Student: One glutamate on a helix of this site is held by the backbone of an antibody loop. The target is the manganese transport regulator from Bacillales, and the binder is an antibody Fv.

Target: MKHVIPISSKRYILEIYLLQEAHGHATISGIAKVLRVTVSAASKMAGKLKTDGYIHFQPYGTVTLTKAGLEIAKKLFQDHQVLMEFYQIIGVEEKLIKKKVREVEMHIGTEVVFKIKSFIENHKKNA

Starting design: VH: QVQLVQSGAEVKKPGASVKVSCKASGYTFDYASINWMRQAPGQGLEWMGWIYYYSDDTKYADKFQGRVTFTLDTSISTAYMELSRLRSDDTAVYYCARPVFDGGIPFAYWGQGTLVTVSS VL: DVVMTQSPLSLPVTLGQPASISCRSSQSLEDSDGNSRLHWYLQKPGQSPQLLIYKVSNRYSGVPDRFSGSGSGTDFTLKISRVEAEDVGVYYCMQTIEETSTFGQGTKLEIK

The predicted pose of the binder on its target:
Amino acid sequence: MKHVIPISSKRYILEIYLLQEAHGHATISGIAKVLRVTVSAASKMAGKLKTDGYIHFQPYGTVTLTKAGLEIAKKLFQDHQVLMEFYQIIGVEEKLIKKKVREVEMHIGTEVVFKIKSFIENHKKNA
Amino acid sequence: QVQLVQSGAEVKKPGASVKVSCKASGYTFDYASINWMRQAPGQGLEWMGWIYYYSDDTKYADKFQGRVTFTLDTSISTAYMELSRLRSDDTAVYYCARPVFDGGIPFAYWGQGTLVTVSS
Amino acid sequence: DVVMTQSPLSLPVTLGQPASISCRSSQSLEDSDGNSRLHWYLQKPGQSPQLLIYKVSNRYSGVPDRFSGSGSGTDFTLKISRVEAEDVGVYYCMQTIEETSTFGQGTKLEIK
Repeated sequence: MKHVIPISSKRYILEIYLLQEAHGHATISGIAKVLRVTVSAASKMAGKLKTDGYIHFQPYGTVTLTKAGLEIAKKLFQDHQVLMEFYQIIGVEEKLIKKKVREVEMHIGTEVVFKIKSFIENHKKNA
Repeated sequence: QVQLVQSGAEVKKPGASVKVSCKASGYTFDYASINWMRQAPGQGLEWMGWIYYYSDDTKYADKFQGRVTFTLDTSISTAYMELSRLRSDDTAVYYCARPVFDGGIPFAYWGQGTLVTVSS
Repeated sequence: DVVMTQSPLSLPVTLGQPASISCRSSQSLEDSDGNSRLHWYLQKPGQSPQLLIYKVSNRYSGVPDRFSGSGSGTDFTLKISRVEAEDVGVYYCMQTIEETSTFGQGTKLEIK
């Protein structure tokens, strides 16, 4: 049961990681802005992620990933990068790639992303 | 090997605008923000803000809000800082910098700086 | 904004001797994981700033082990165990606890 991470939790974990790496910190207001949710909603989800052991969080303070949270975030980011490269290879308009990857990345499933990665590697060998 | 290469020195009159470029060599600023700092002669460093490609977002320090604009041209891996309505106290070396995308290491890569001189 | 105050502002040092630079913040730099978001930079004459220490005590790649950082909360220290000629320049502390970043006013290290 605890091995199944809700999609909404995955979205937050990935976005916290990206903000942390892009700016050196993540805040509740920054998370709310990127996800286009209210500060109240972001704070509530951060409380859940803290309880689930994926983040350190203080009200009105910074958000940091735990070791467990970071492991999940890095895997999600790897999958994100595979999908970005795949959409580029299949000729999706460059200006749309980021949006289209975000629409599917939490739903597509790790098994499918693994197959896509294999396809990319074979495509590079045959190019 | 990340390198940030900035455009050359500029001399401007008060009231004009300046646009400084910052080109990333090799691979791009996909997921790291580009930060801008300046340093007036004999003075300390001052943070101006950042631009972040992934979220299409910018942050400007309050002092510069309304006068500075950050833009990106991802096709040539180049960031731009434009400062308008220049005053003599805008004379400074302007720097771009970015973090390392791993471990939250801030402003590890810096451009060489661009001297902007504002004089009548 | 978080105000960063360095002391001393001018630091003449004899080659081979230790040096110590203090940085104080107007509010706690401690984040939610207990680490403080305080970093140290060196600007050598005529050069861009270079990162020395991040998150209080972590040496950046290529930084000699004679540089060390310590502190917590609002009080932080950069130490150089044995000053070398190449260490001449202006040292800055910088914080990233908020959406904005601020630098200390700088400490000019000179060889006597």

How does the antibody sit around that glutamate?

Tutor: That is E21, met by heavy CDR3. The other heavy loops cover helical surface around L18, H23, F77 and K98, while light CDR1 meets the strands bearing H56 and T64. All structures here, and every gain, loss or tie, are computed estimates rather than measurements. Antibody residues are marked heavy or light and numbered sequentially along each chain; unmarked residues are the target's.

Student: The first round makes heavy F to L at position 101 and D to L at position 102. What happens?

Tutor: The pair is predicted to be very harmful. In the starting design, heavy F101 rests against Y17, L18, E21 and F77, and the heavy D102 backbone hydrogen-bonds to E21. The variant cannot be placed reliably, and neither substitution can be blamed alone.

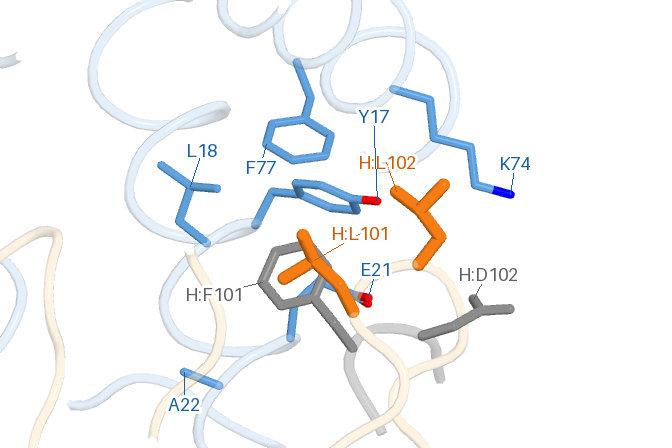
Heavy F to L at position 101 and D to L at position 102, with old side chains gray, new ones orange, and target residues including E21 and F77 blue. Throughout, dashed lines are the polar contacts of just the one model drawn; some don't hold up in repeat predictions, and the text doesn't count them.

Student: What about heavy Y to A at position 31 with light S to I at position 32?

Tutor: Together they are predicted to be harmless, though no improvement. Alanine gives up the tyrosine's contacts with F77 and H80. Isoleucine loses serine's side-chain hydrogen bonds but still lies against the strands. Heavy Y52 rearranges its contacts, which may compensate. The starting design remains the current lead.

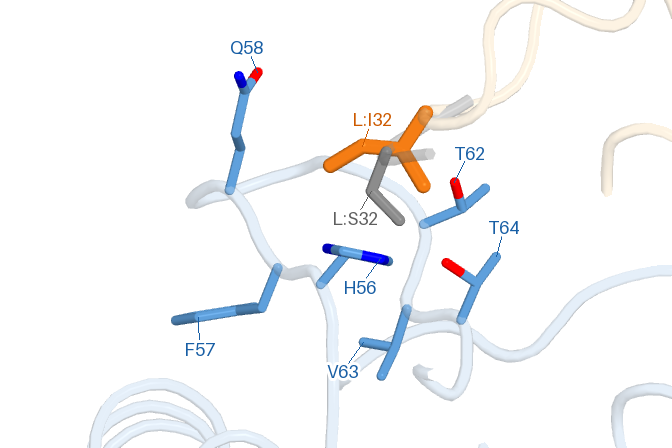
Light S to I at position 32, beside F57, Q58 and T64.

Student: And heavy D to E at position 56, with light S to L at position 32, R to T at position 37 and T to N at position 96?

Tutor: That comes out behind in the prediction. Heavy E56 lacks aspartate's salt bridge to K98, light L32 makes no hydrogen bonds to the strands, and light T37 drops the bond to G24. A new bond from light N96 to the H23 backbone apparently cannot repay those losses.

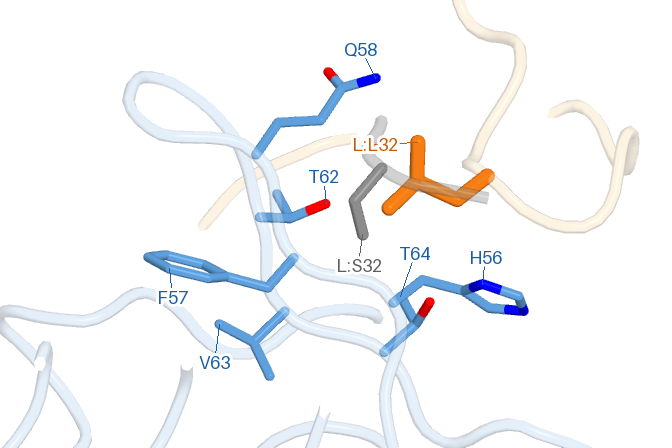
Light S to L at position 32, with H56, Q58 and T62.

Student: How do heavy G to D at position 103 and light T to S at position 96 fare?

Tutor: They come out about level in the prediction. Heavy D103 keeps its bond to E21, which uses the backbone and needs no particular side chain. The light S96 backbone bonds to H25, without evident benefit. Neither is carried forward from this round.

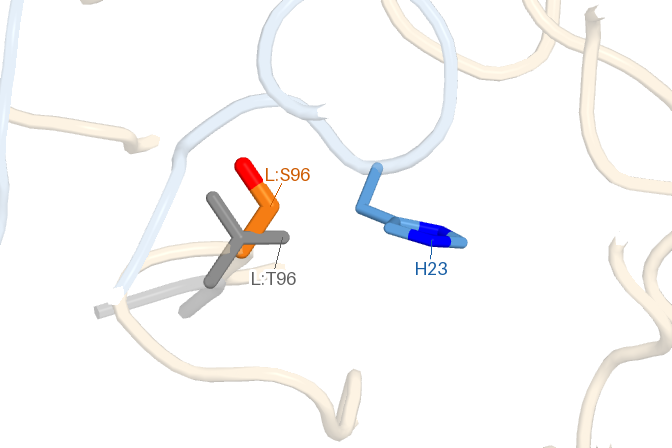
Light T to S at position 96, near H23.

Student: What of heavy S to T at position 55 and F to M at position 101?

Tutor: These are predicted to stabilize the complex, and both enter the current lead. Heavy M101 keeps Y17, E21 and F77 while trading L18 for A22. Heavy F29 gains a backbone bond to Q81 and heavy D30 reaches F77, although the heavy D56 salt bridge goes. Flexible methionine may fit between the helices better than a rigid ring. Heavy T55 only grazes V34, as serine does, but its share cannot be separated.

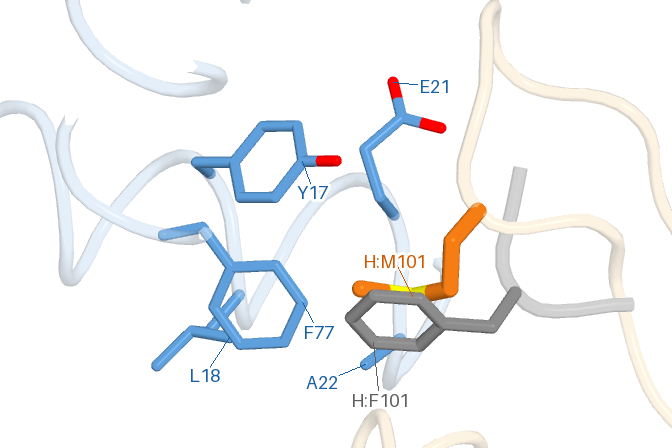
Heavy F to M at position 101, among Y17, E21, A22 and F77.

Student: Next come heavy G to D at position 103 and I to G at position 105, with light T to S at position 96.

Tutor: The variant falls far behind in the prediction. Heavy position 103 loses its bond to E21, and heavy D102 loses a salt bridge it makes to K74 in the current lead. Heavy position 105 has no lasting target contact either way, so glycine there may act indirectly, by loosening the loop.

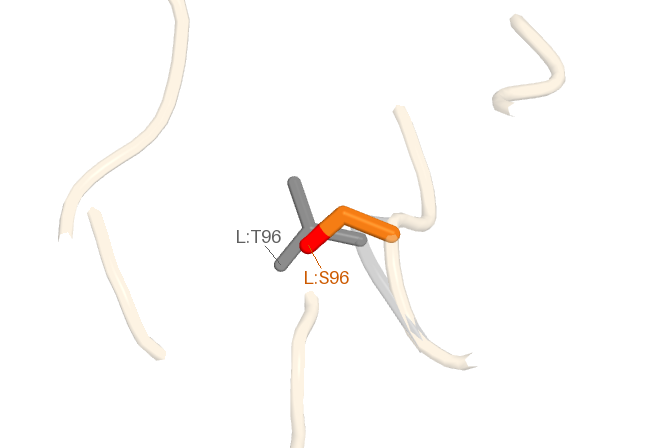
Light T to S at position 96, with no target residue near enough to draw.

Student: Suppose heavy D to G at position 102 joins light D to G at position 33 and T to S at position 96?

Tutor: That set is predicted to be harmful. Heavy G102 keeps the backbone bond to E21 but has no charge to pair with K74. Light G33 swaps packing against H56 and T64 for a backbone bond to T64, and light S96 stays peripheral. The missing salt bridge may contribute.

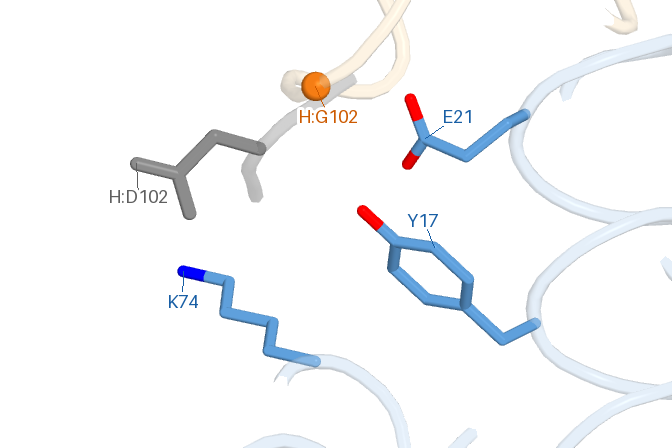
Heavy D to G at position 102, near Y17, E21 and K74.

Student: And heavy D to G at position 102 with I to G at position 105?

Tutor: They are predicted to destabilize the complex. The K74 bridge disappears again, as do the bonds from heavy G103 to E21 and heavy F29 to Q81. An unbroken run of glycines may leave the loop too mobile to present its backbone well.

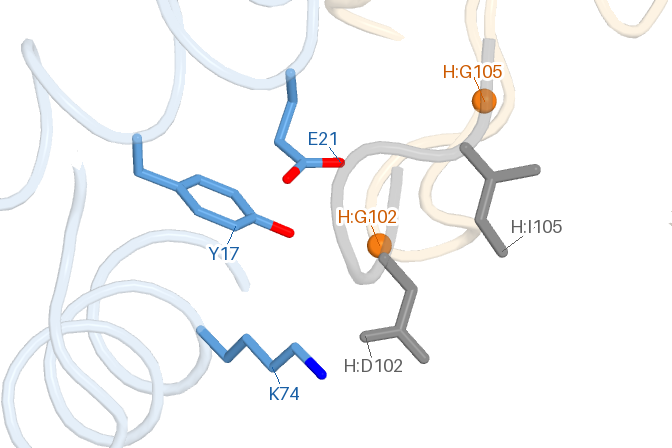
Heavy D to G at position 102 and I to G at position 105, with E21 and K74.

Student: What follows from heavy G to D at position 103, with light D to G at position 33 and T to S at position 96?

Tutor: This comes out ahead in the prediction and becomes the current lead. Heavy D103 retains the E21 bond, the light G33 backbone bonds to T64, and light S32 adds a bond to T62. Light S96 merely brushes G24. Glycine may let light CDR1 settle against the strands, but the same light substitutions fall behind alongside heavy G102, so context matters.

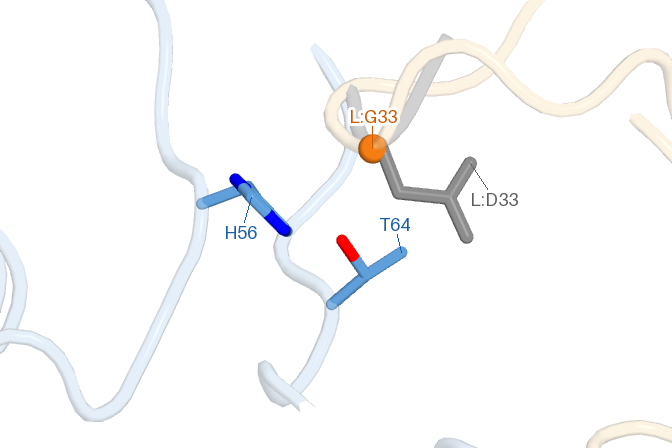
Light D to G at position 33, beside H56 and T64.

Student: Now take heavy A to V at position 32, M to F at position 101 and D to N at position 102, plus light R to H at position 37.

Tutor: The prediction puts it behind. Heavy F101 regains L18 and loses A22, heavy N102 adds a bond to Y17, heavy V32 hardly reaches the target, and light H37 keeps the G24 bond. With gains offsetting losses elsewhere too, the contacts do not explain the result.

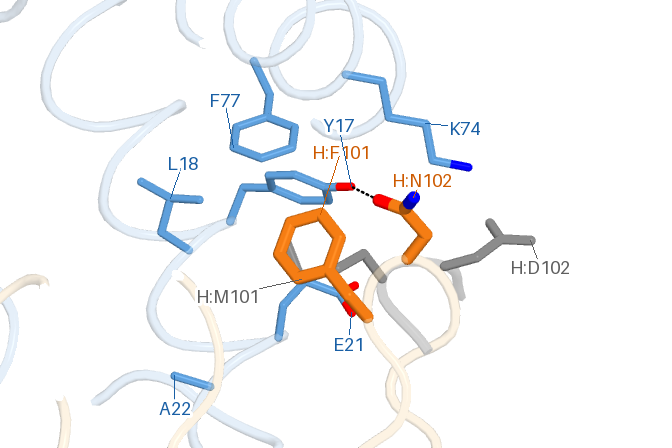
Heavy M to F at position 101 and D to N at position 102, near Y17, L18 and E21.

Student: How about heavy Y to A at position 53, V to N at position 100 and D to G at position 102, with light E to V at position 30?

Tutor: The combination is predicted to be helpful, and all four join the current lead. Contacts hardly change, so the reason is unclear. Heavy A53 stays off the target, heavy N100 skims E21, and light V30 just reaches Q58. Heavy G102 preserves the E21 bond. The aspartate it replaces no longer bridges to K74 by this round, which may make it cheaper to remove.

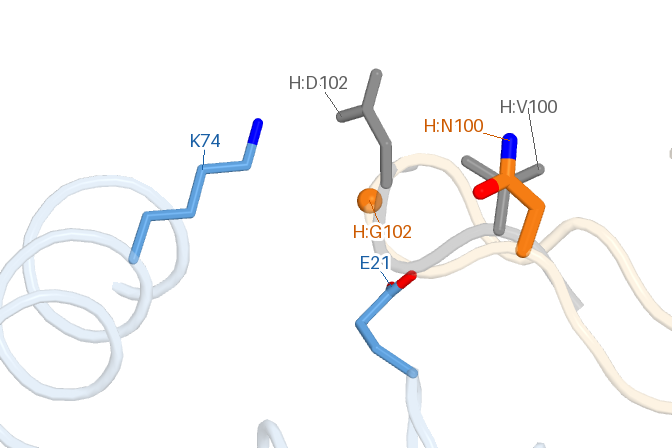
Heavy D to G at position 102 and V to N at position 100, with E21 and K74.

Student: What about heavy Y to F at position 52, with light S to R at position 32, G to Y at position 33 and I to E at position 97?

Tutor: These are predicted to destabilize the complex greatly, leaving no dependable placement. Phenylalanine lacks the hydroxyl that heavy Y52 offers the L18 and L19 backbone, and bulky residues may not fit where light S32 and G33 hug the strands. Light I97, whose backbone bonds to H25, changes too, so the cause is unresolved.

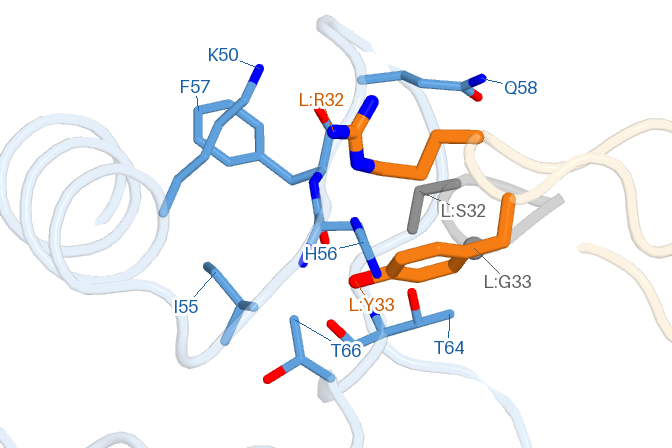
Light S to R at position 32 and G to Y at position 33, overlaid on the earlier pose near H56, Q58 and T64.

Student: Then heavy Y to F at position 31, M to F at position 101 and G to N at position 102, with light I to V at position 97?

Tutor: That lands far behind in the prediction. Heavy F31 keeps K98 but loses L18, F77 and H80, including the hydrogen bond. Heavy F101 loses A22, while heavy N102 and light V97 lose the backbone bonds to E21 and H25. Since an earlier variant tolerates heavy A31, the damage may be cumulative.

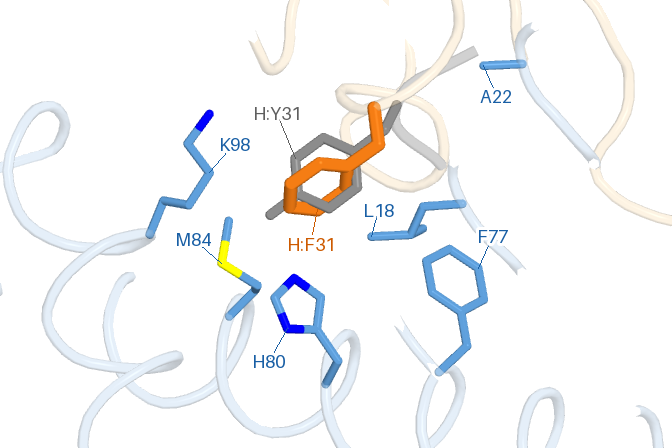
Heavy Y to F at position 31, among L18, F77, H80 and K98.

Student: And heavy Y to Q at position 31 and Y to E at position 54, with light S to V at position 32 and E to Q at position 98?

Tutor: They are predicted to be strongly harmful, and the antibody shifts. Heavy E54 forms salt bridges to K98 and R102 but surrenders the ring's packing on E15, L18 and K98. Heavy Q31 makes only glancing contact, light V32 loses the strand hydrogen bonds, and light Q98 remains marginal. Charge pairing seems unable to cover those losses.

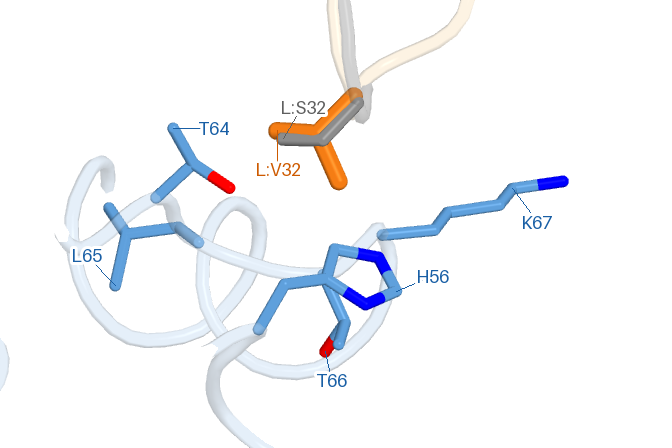
Light S to V at position 32 near H56 and T64, with the old binder overlaid on the new pose.

Student: What do heavy F to V at position 29 and light E to F at position 99 do?

Tutor: They put the design far behind in the prediction. Heavy V29 keeps the Q81 bond and touches M84, light F99 lies on H23 instead of H25, and heavy D30 leaves F77. These modest changes explain little. Heavy F29 typically supports its loop from within, so lost support is one possibility.

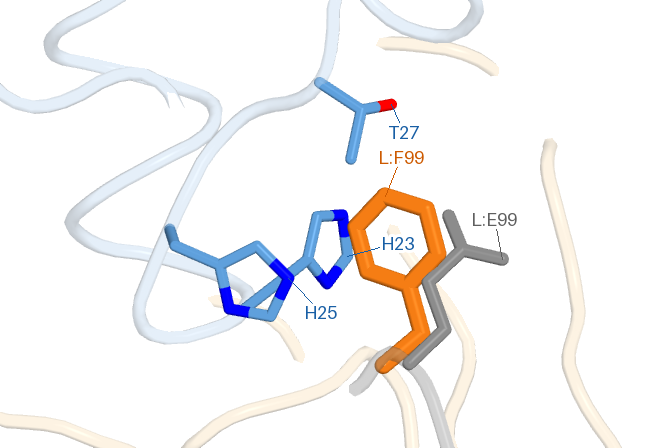
Light E to F at position 99, near H23, H25 and T27.

Student: Consider heavy Y to I at position 31 and Y to T at position 52, with light D to P at position 31 and G to R at position 33.

Tutor: The set is predicted to be severely harmful, and no trustworthy arrangement emerges. It removes tyrosines that cover the helices and alters residues meeting T62 and T64. Proline restricts the backbone and arginine adds bulk, so both patches may suffer at once.

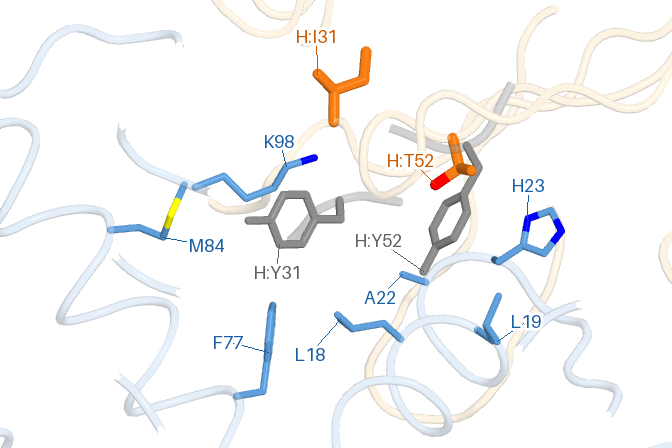
Heavy Y to I at position 31 and Y to T at position 52, overlaid on the earlier pose near L18, H23 and F77.

Student: What about heavy A to L at position 32, Y to R at position 52, P to Q at position 99 and G to L at position 104?

Tutor: They are predicted to destabilize the complex sharply. Heavy R52 loses the tyrosine's hold on L18, L19, A22 and H23, and heavy L32 finds no stable partner. Heavy L104 touches Q20 instead of bonding to E21. Heavy Q99 gains bonds to the E21 and A22 backbone, apparently too little compensation.

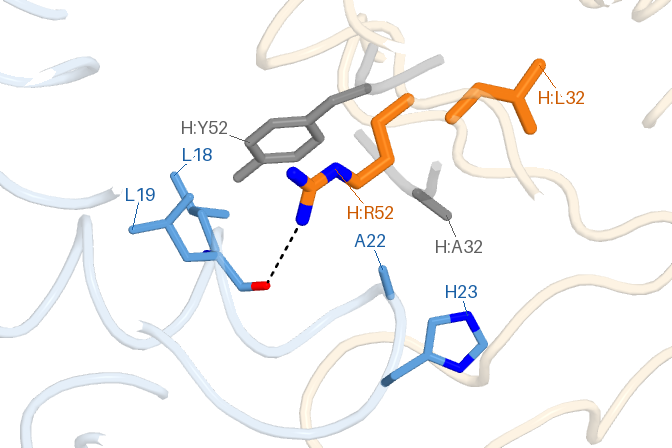
Heavy Y to R at position 52 and A to L at position 32, with L18, L19, A22 and H23.

Student: Which design is best overall?

Tutor: The current lead from round eleven, which comes out far ahead of the start in the prediction, with a confidently modelled interface. It carries heavy A53, T55, N100, M101, G102 and D103, and light V30, G33 and S96.

Its sequence: VH: QVQLVQSGAEVKKPGASVKVSCKASGYTFDYASINWMRQAPGQGLEWMGWIYAYTDDTKYADKFQGRVTFTLDTSISTAYMELSRLRSDDTAVYYCARPNMGDGIPFAYWGQGTLVTVSS VL: DVVMTQSPLSLPVTLGQPASISCRSSQSLVDSGGNSRLHWYLQKPGQSPQLLIYKVSNRYSGVPDRFSGSGSGTDFTLKISRVEAEDVGVYYCMQSIEETSTFGQGTKLEIK

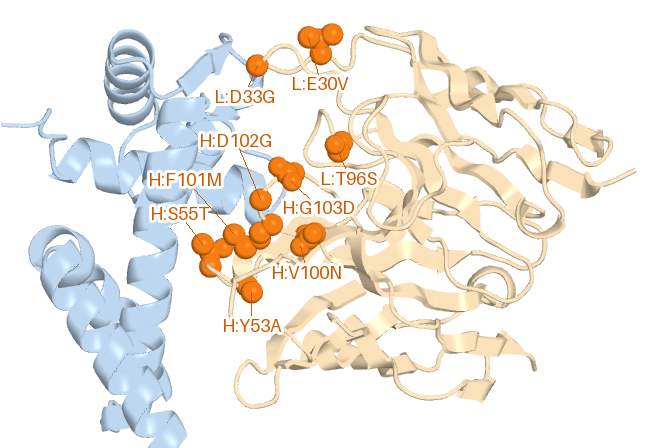
The whole final complex, with the target pale blue, the binder pale orange, and side chains that differ from the start as orange spheres.

Student: So what does this target want from a binder?

Tutor: The predictions favor backbone hydrogen bonds from heavy positions 102 to 104 onto E21, beside a flexible hydrophobic methionine at heavy 101 that reaches Y17, A22 and F77. They favor tyrosines at heavy 52 and 54, which both pack and hydrogen-bond along the helices. Heavy Y31 does likewise at H80, though one variant manages without it. Against the strands, small light S32 and G33 allow close hydrogen bonding, with isoleucine at light 32 tolerated once.

The predictions disfavor combinations that strip those tyrosines, put bulk at light 33 or heavy 104, or shrink likely loop supports such as heavy F29 and I105. Every round changes several residues, so each single-position preference remains an inference.